# Substitutions in a nanobody against a TusA family sulfurtransferase

The target is a sulfurtransferase TusA family protein from Candidatus Bipolaricaulota.

Target sequence: MTRHHSSQKVLDLRGLKCPLTFVHLRLAFEEMNAGQLLRILIDDKLASVDVPKNAELEGHQVLSVKTLSDQLWEVCVRKAPFSDSPAS

Starting nanobody, numbered sequentially along the chain: QVQLVETGGGLVQAGGSLRLSCAASGNIFSFNALGWYRQAPGKQRELVAAIASDGSTDYADSVQGRFTISRDNAKNAVYLQMNSLTPEDTAVYFCNAVQEDPRLPSRFLDYWGQGTQVTVSS

Predicted starting complex, target first:
Amino acid sequence: MTRHHSSQKVLDLRGLKCPLTFVHLRLAFEEMNAGQLLRILIDDKLASVDVPKNAELEGHQVLSVKTLSDQLWEVCVRKAPFSDSPAS
Amino acid sequence: QVQLVETGGGLVQAGGSLRLSCAASGNIFSFNALGWYRQAPGKQRELVAAIASDGSTDYADSVQGRFTISRDNAKNAVYLQMNSLTPEDTAVYFCNAVQEDPRLPSRFLDYWGQGTQVTVSS
Repeated sequence: MTRHHSSQKVLDLRGLKCPLTFVHLRLAFEEMNAGQLLRILIDDKLASVDVPKNAELEGHQVLSVKTLSDQLWEVCVRKAPFSDSPAS
Repeated sequence: QVQLVETGGGLVQAGGSLRLSCAASGNIFSFNALGWYRQAPGKQRELVAAIASDGSTDYADSVQGRFTISRDNAKNAVYLQMNSLTPEDTAVYFCNAVQEDPRLPSRFLDYWGQGTQVTVSS
């Protein structure tokens, strides 16, 4: 119960567009351990689509994509155990 | 393939300045973002500065106002001007390029240089 409160990371991408969203997303995953959750805040419509797709293409698990309000999205992702495997 | 080569590292006294250069083997217009990262002993790699193709920039809080990223498309190079250096800036600095995969939208490819050592003595 208490462990997942301390293991969650929040990444605020508001004000950013691709590819700077990718730069910050990658750094966030590099700081994380496998299985940790990342909660991502996004205020750009294109980024709200691209960020979850990018996470899936890198092998991570997208748990949810929620519209919180007009021009505000929350994406929750779990870091995969093998995220550093060679890309084909 | 894409190659990135950093130059300009070295030893400098605190308060001094250095300019890092990164030469790319490909056309840097094809990259969606270029950036500088650093890794100090025992620490994780961190973003120092990034510049997107539209000219927008992003800086780490610890370097804001002291470091400036720039690009020269004619010379196919990206630079990091580092002023007011402190010993806490001591690290290996890496050049990075980010390119969207044209066949898989939202997939980004990373290219990294081998790094250049910057050492700031007190």

All structures and binding outcomes here are computed predictions, not measurements.

## 1. A52Y

Q: What happens when the binder's small A52, in CDR2, becomes tyrosine?

A: Predicted affinity increases greatly. Alanine touches only the target's L20, while tyrosine also lies against K17 and P19, probably because a broad ring can cover more of this largely nonpolar patch. Elsewhere, binder Y37 gains a hydrogen bond to target H24, and binder L47 shifts from target V23 to L20. Binder R45 loses its salt bridge to target E30, and binder D58 its hydrogen bond to target H24. A52Y enters the parent sequence.

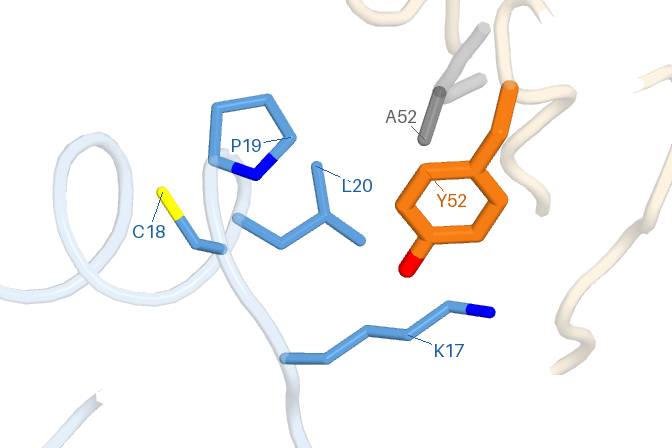
A52Y beside target K17, C18, P19 and L20, with the old side chain gray, the new one orange and target residues blue. These views use one predicted model apiece and draw its polar contacts as dashes; a bond that most other predictions lack is treated as absent in the text.

## 2. F31Y

Q: Does adding a hydroxyl to the binder's F31, in CDR1, matter?

A: The substitution is predicted to be tolerated, without benefit. Neither ring keeps steady contact with the target, so the hydroxyl apparently has no partner there. The parent sequence keeps F31.

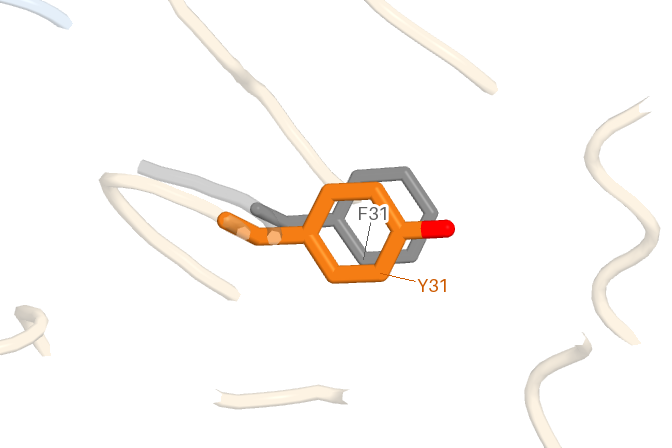
F31Y, with no target residue near enough to draw.

## 3. S30R

Q: What about a long, positively charged arginine at the binder's neighboring S30?

A: Predicted affinity is essentially unchanged. Despite its reach, arginine finds no lasting contact with the target, just as serine has none. S30 stays.

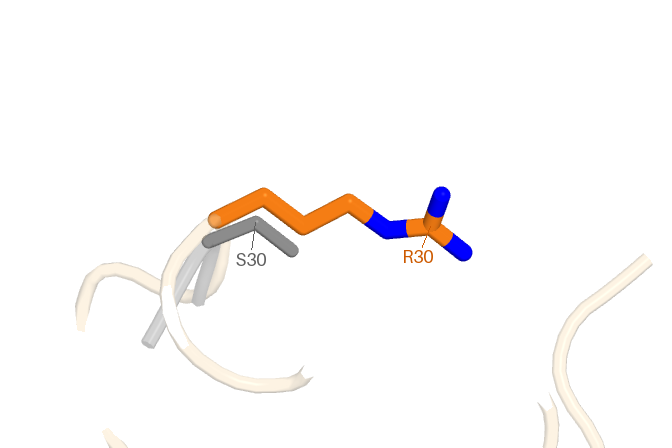
S30R, with no target residue close enough to appear.

## 4. Y52N

Q: How does the smaller, polar asparagine fare in place of binder Y52?

A: This variant comes out behind in the prediction. Asparagine only grazes target P19 and L20, where the ring rests against both and against K17. Binder Y37 also loses target H24, and binder L47 loses target L20, which binder D58 now touches. Asparagine may be too short to cover the patch. Y52 stays.

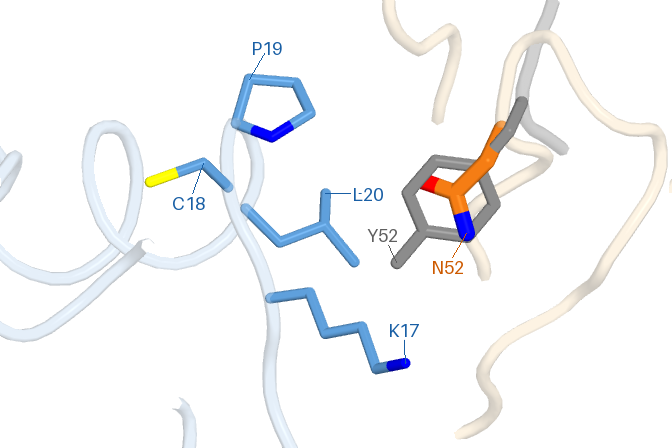
Y52N beside target K17, C18, P19 and L20.

## 5. Y52K

Q: And if binder Y52 becomes lysine?

A: The predicted effect is neutral. Lysine only brushes target K17, C18 and P19, and the surrounding contacts change just as they do with asparagine, so the contacts do not explain the different outcomes. Perhaps lysine's long hydrocarbon stem replaces some of the ring's cover. The parent sequence retains tyrosine.

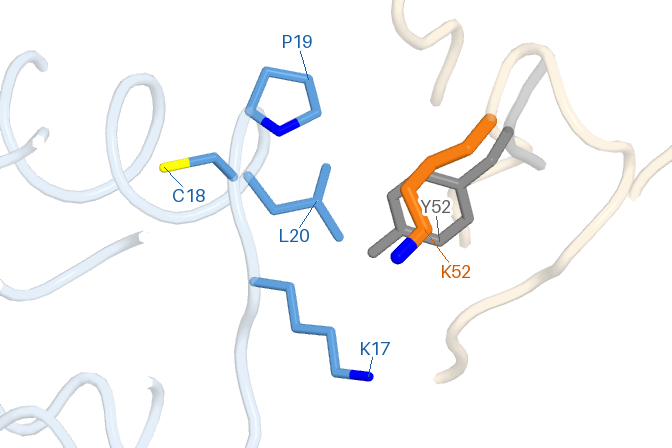
Y52K beside target K17, C18, P19 and L20.

## 6. S56Y

Q: What does another CDR2 tyrosine do, this time at binder S56?

A: The variant comes out level with the parent sequence in the prediction. Serine lightly touches target K17, and tyrosine holds no steady contact, so the added bulk seems to go unused. S56 remains.

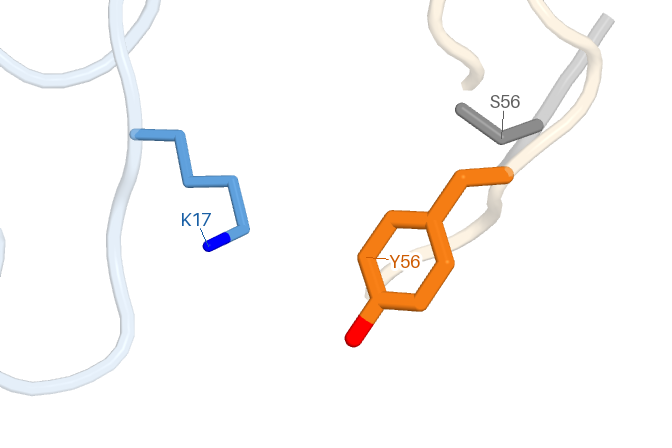
S56Y near target K17.

## 7. V98F

Q: What follows when binder V98, in CDR3, grows into phenylalanine?

A: The substitution is predicted to be severely damaging. Valine sits against target P19 and V23, whereas with phenylalanine the binder cannot be placed reliably on the target. There are therefore no new contacts to interpret, but a plausible inference is that the ring is too large for the space against this helix. V98 is kept.

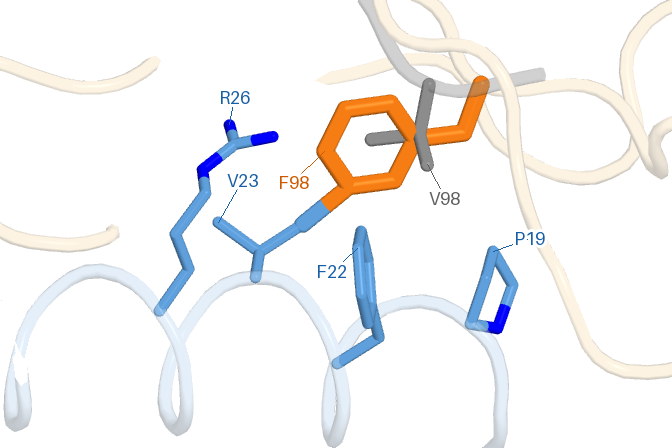
V98F with target P19, F22, V23 and R26.

## 8. D110S

Q: What is the effect of replacing the binder's acidic D110, in CDR3, with serine?

A: Predicted affinity holds about steady. Aspartate rests against target F22 and forms a salt bridge with R26, while serine only skims target F22 and V23. The bridge may be worth little overall, since pairing charges also costs them some of their contact with water. D110 stays.

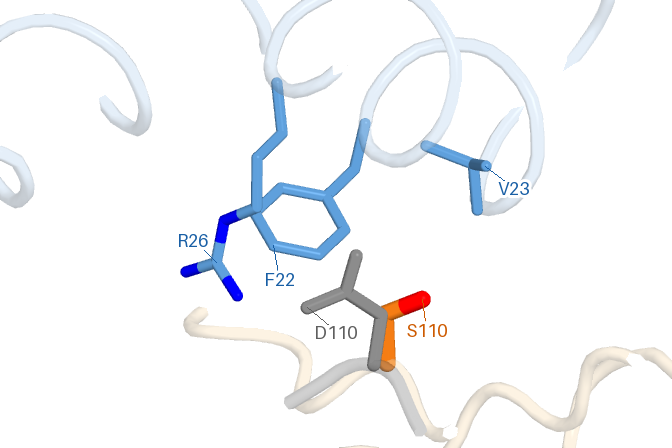
D110S beside target F22, V23 and R26.

## 9. F108W

Q: How does tryptophan compare with the binder's F108, in CDR3?

A: The predicted effect is positive. Tryptophan preserves the contacts with target P19 and F22, adds a hydrogen bond to target D50, and meets target N54 through both packing and a backbone hydrogen bond. Its larger ring carries an NH donor, which likely suits a site where nonpolar and polar surfaces meet. F108W joins A52Y in the parent sequence.

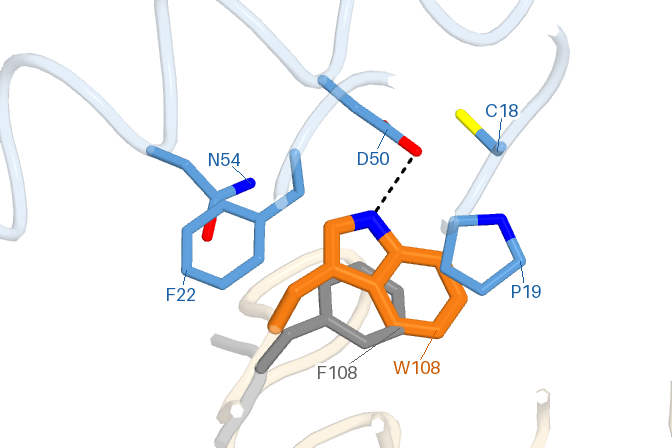
F108W among target C18, P19, F22, D50 and N54.

## 10. D58N

Q: What if binder D58, in CDR2, trades its carboxylate for an amide?

A: This variant comes out ahead in the prediction. Aspartate has no steady contact in the parent sequence, but asparagine hydrogen-bonds to the backbone of target G15 and leans on L16. An amide can donate a hydrogen bond where a carboxylate cannot, which may suit this target loop.

Nearby, binder Y52 gains a hydrogen bond to the backbone of target K17, binder D54 forms a salt bridge with that lysine, and binder L47 reaches target H24. In CDR3, L104 leaves target L57, and S106 and W108 lose their backbone hydrogen bonds with target N54. D58N is carried forward.

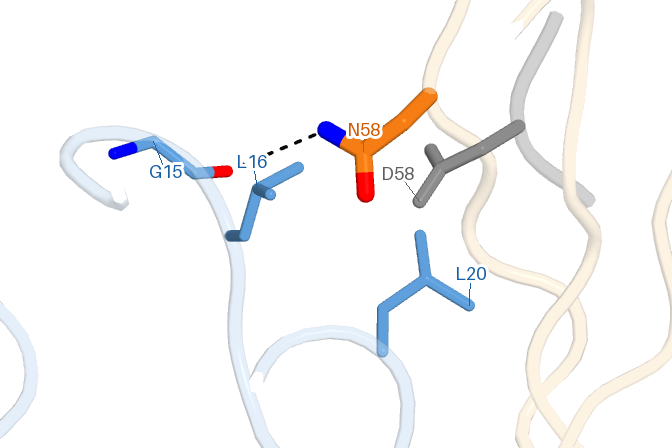
D58N beside target G15, L16 and L20.

## 11. Y52A

Q: With W108 and N58 in place, what happens if binder Y52 returns to alanine?

A: Predicted affinity decreases. Tyrosine spans target K17 through L20 and bonds to the K17 backbone, and alanine keeps none of this. Binder Y37 also loses target H24, and binder L47 loses target L20. New contacts from binder R45, N58 and L104 to target L27, L20 and L57, respectively, apparently do not compensate. Y52 is retained.

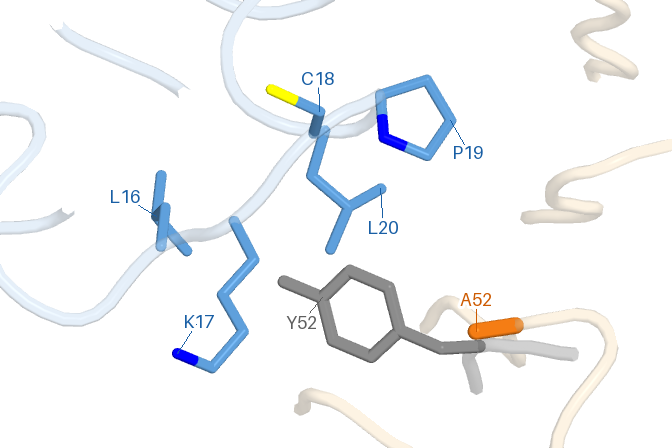
Y52A beside target L16, K17, C18, P19 and L20.

## 12. S56E

Q: What does a negative charge do at binder S56?

A: Glutamate is predicted to be tolerated, with no clear gain. A salt bridge to target K17 replaces serine's hydrogen bond, while binder L47 and N96 lose touch with target L20 and V23, respectively. Binder D54 already pairs with that lysine in the parent sequence, so another acid may add little. S56 stays.

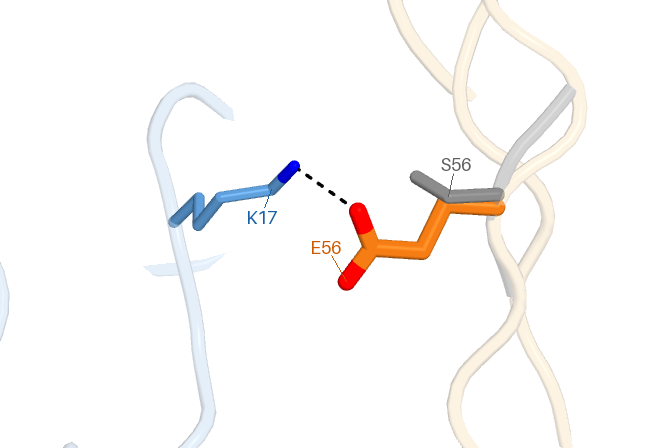
S56E near target K17.

## 13. N96M

Q: Does it matter if the binder's polar N96, in CDR3, becomes methionine?

A: The prediction shows little change. Both side chains lie against target V23. Binder R107 gains a hydrogen bond to the backbone of target L57, while binder Y37 loses contact with target V23, and these shifts may offset each other. The parent sequence keeps N96.

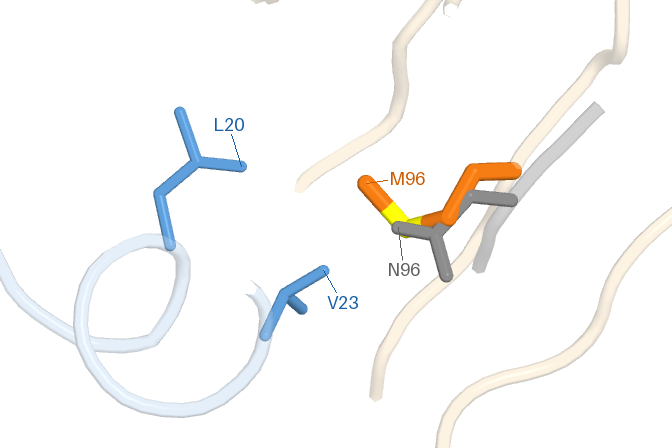
N96M beside target L20 and V23.

## 14. S106N

Q: How does asparagine fare at binder S106, further along CDR3?

A: The predicted effect is negligible. Serine has only glancing contact with target D50, K53, N54 and L57, and asparagine is similarly loose against K53, N54 and L57. Neither seems to anchor the loop, and S106 remains.

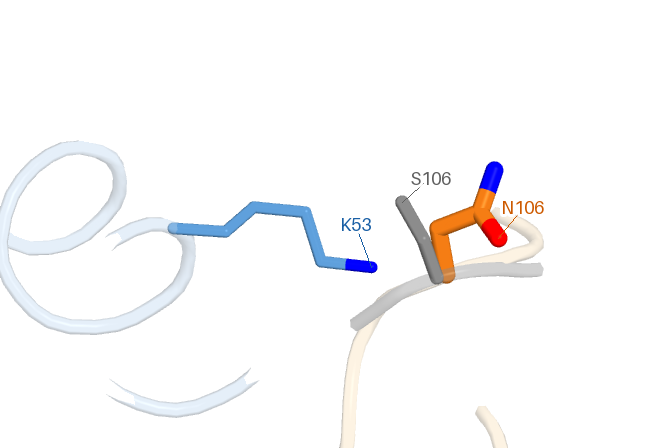
S106N near target K53.

## 15. Y52I

Q: What happens with a branched, nonpolar isoleucine in place of binder Y52?

A: The substitution is predicted to be damaging. Isoleucine touches target L20 but gives up K17, C18 and P19, along with the backbone hydrogen bond. Binder Y37 and L47 again lose target H24 and L20, although binder R45, N58 and S106 gain contacts. Nonpolar character without sufficient reach appears not to be enough. Y52 stays.

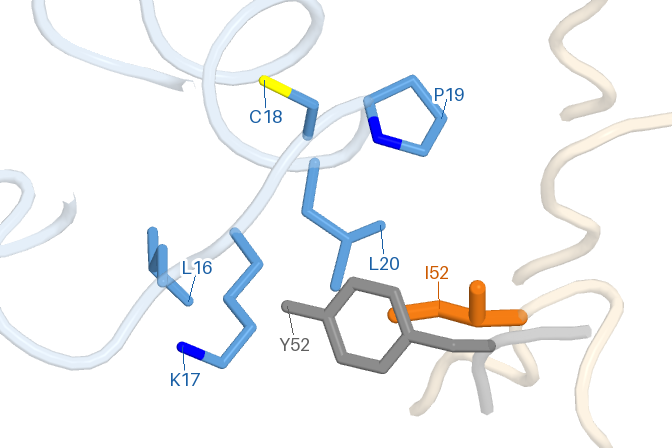
Y52I beside target L16, K17, C18, P19 and L20.

## 16. Y52D

Q: And what of aspartate at binder position 52, near the target's K17?

A: The predicted effect is negative. Aspartate forms no salt bridge with that lysine and keeps none of tyrosine's contacts. The rest of the interface shifts as it does with alanine, suggesting that a short, charged side chain also leaves the patch uncovered. Y52 is kept.

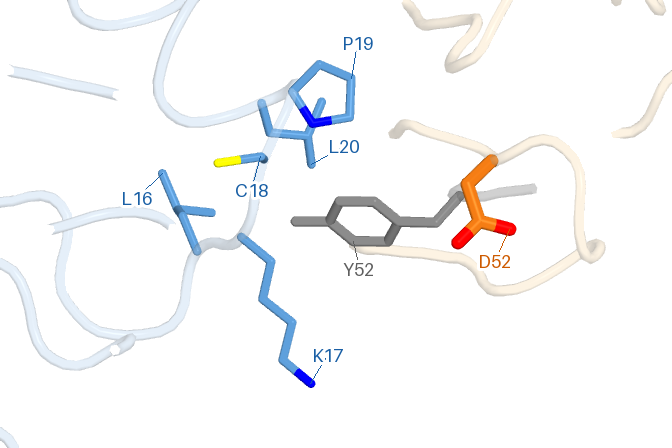
Y52D beside target L16, K17, C18, P19 and L20.

## What this target wants from a binder

The best design is A52Y/D58N/F108W, which comes out far ahead of the start in the prediction and has a confidently modelled interface.

Final sequence: QVQLVETGGGLVQAGGSLRLSCAASGNIFSFNALGWYRQAPGKQRELVAAIYSDGSTNYADSVQGRFTISRDNAKNAVYLQMNSLTPEDTAVYFCNAVQEDPRLPSRWLDYWGQGTQVTVSS

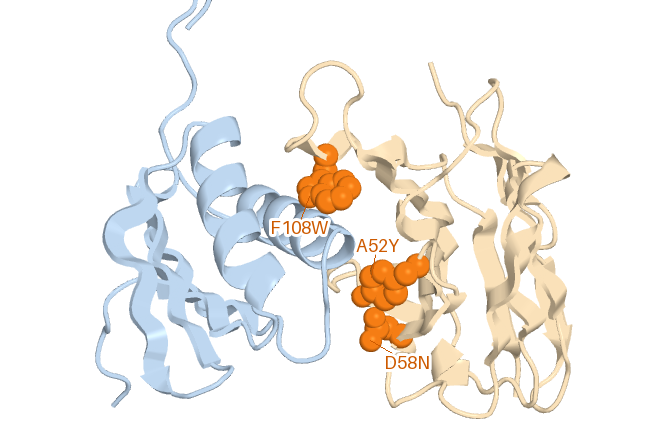
The final complex, with the target pale blue, the binder pale orange and the side chains of A52Y/D58N/F108W as orange spheres.

The predictions favor covering the target's G15–C18 loop and the helix that follows. At binder position 52 they favor tyrosine, lying across target K17 through L20. Lysine, also long, is tolerated in the earlier parent sequence where it is tried. At binder position 108 they favor tryptophan, which combines contact with target P19 and F22 with a hydrogen bond to D50. At binder position 58 they prefer an amide that can bond to the target loop's backbone. The binder's framework residues Y37, L47 and W112 line the target helix, though no variant tests them.

The predictions argue against alanine, asparagine, isoleucine or aspartate at binder position 52, and most strongly against replacing the compact V98 with phenylalanine. They are largely indifferent to the substitutions tried at binder positions 30, 31, 56, 96, 106 and 110, even those that add or remove a salt bridge. What they appear to reward is a close fit around target P19, supported by well-placed hydrogen bonds.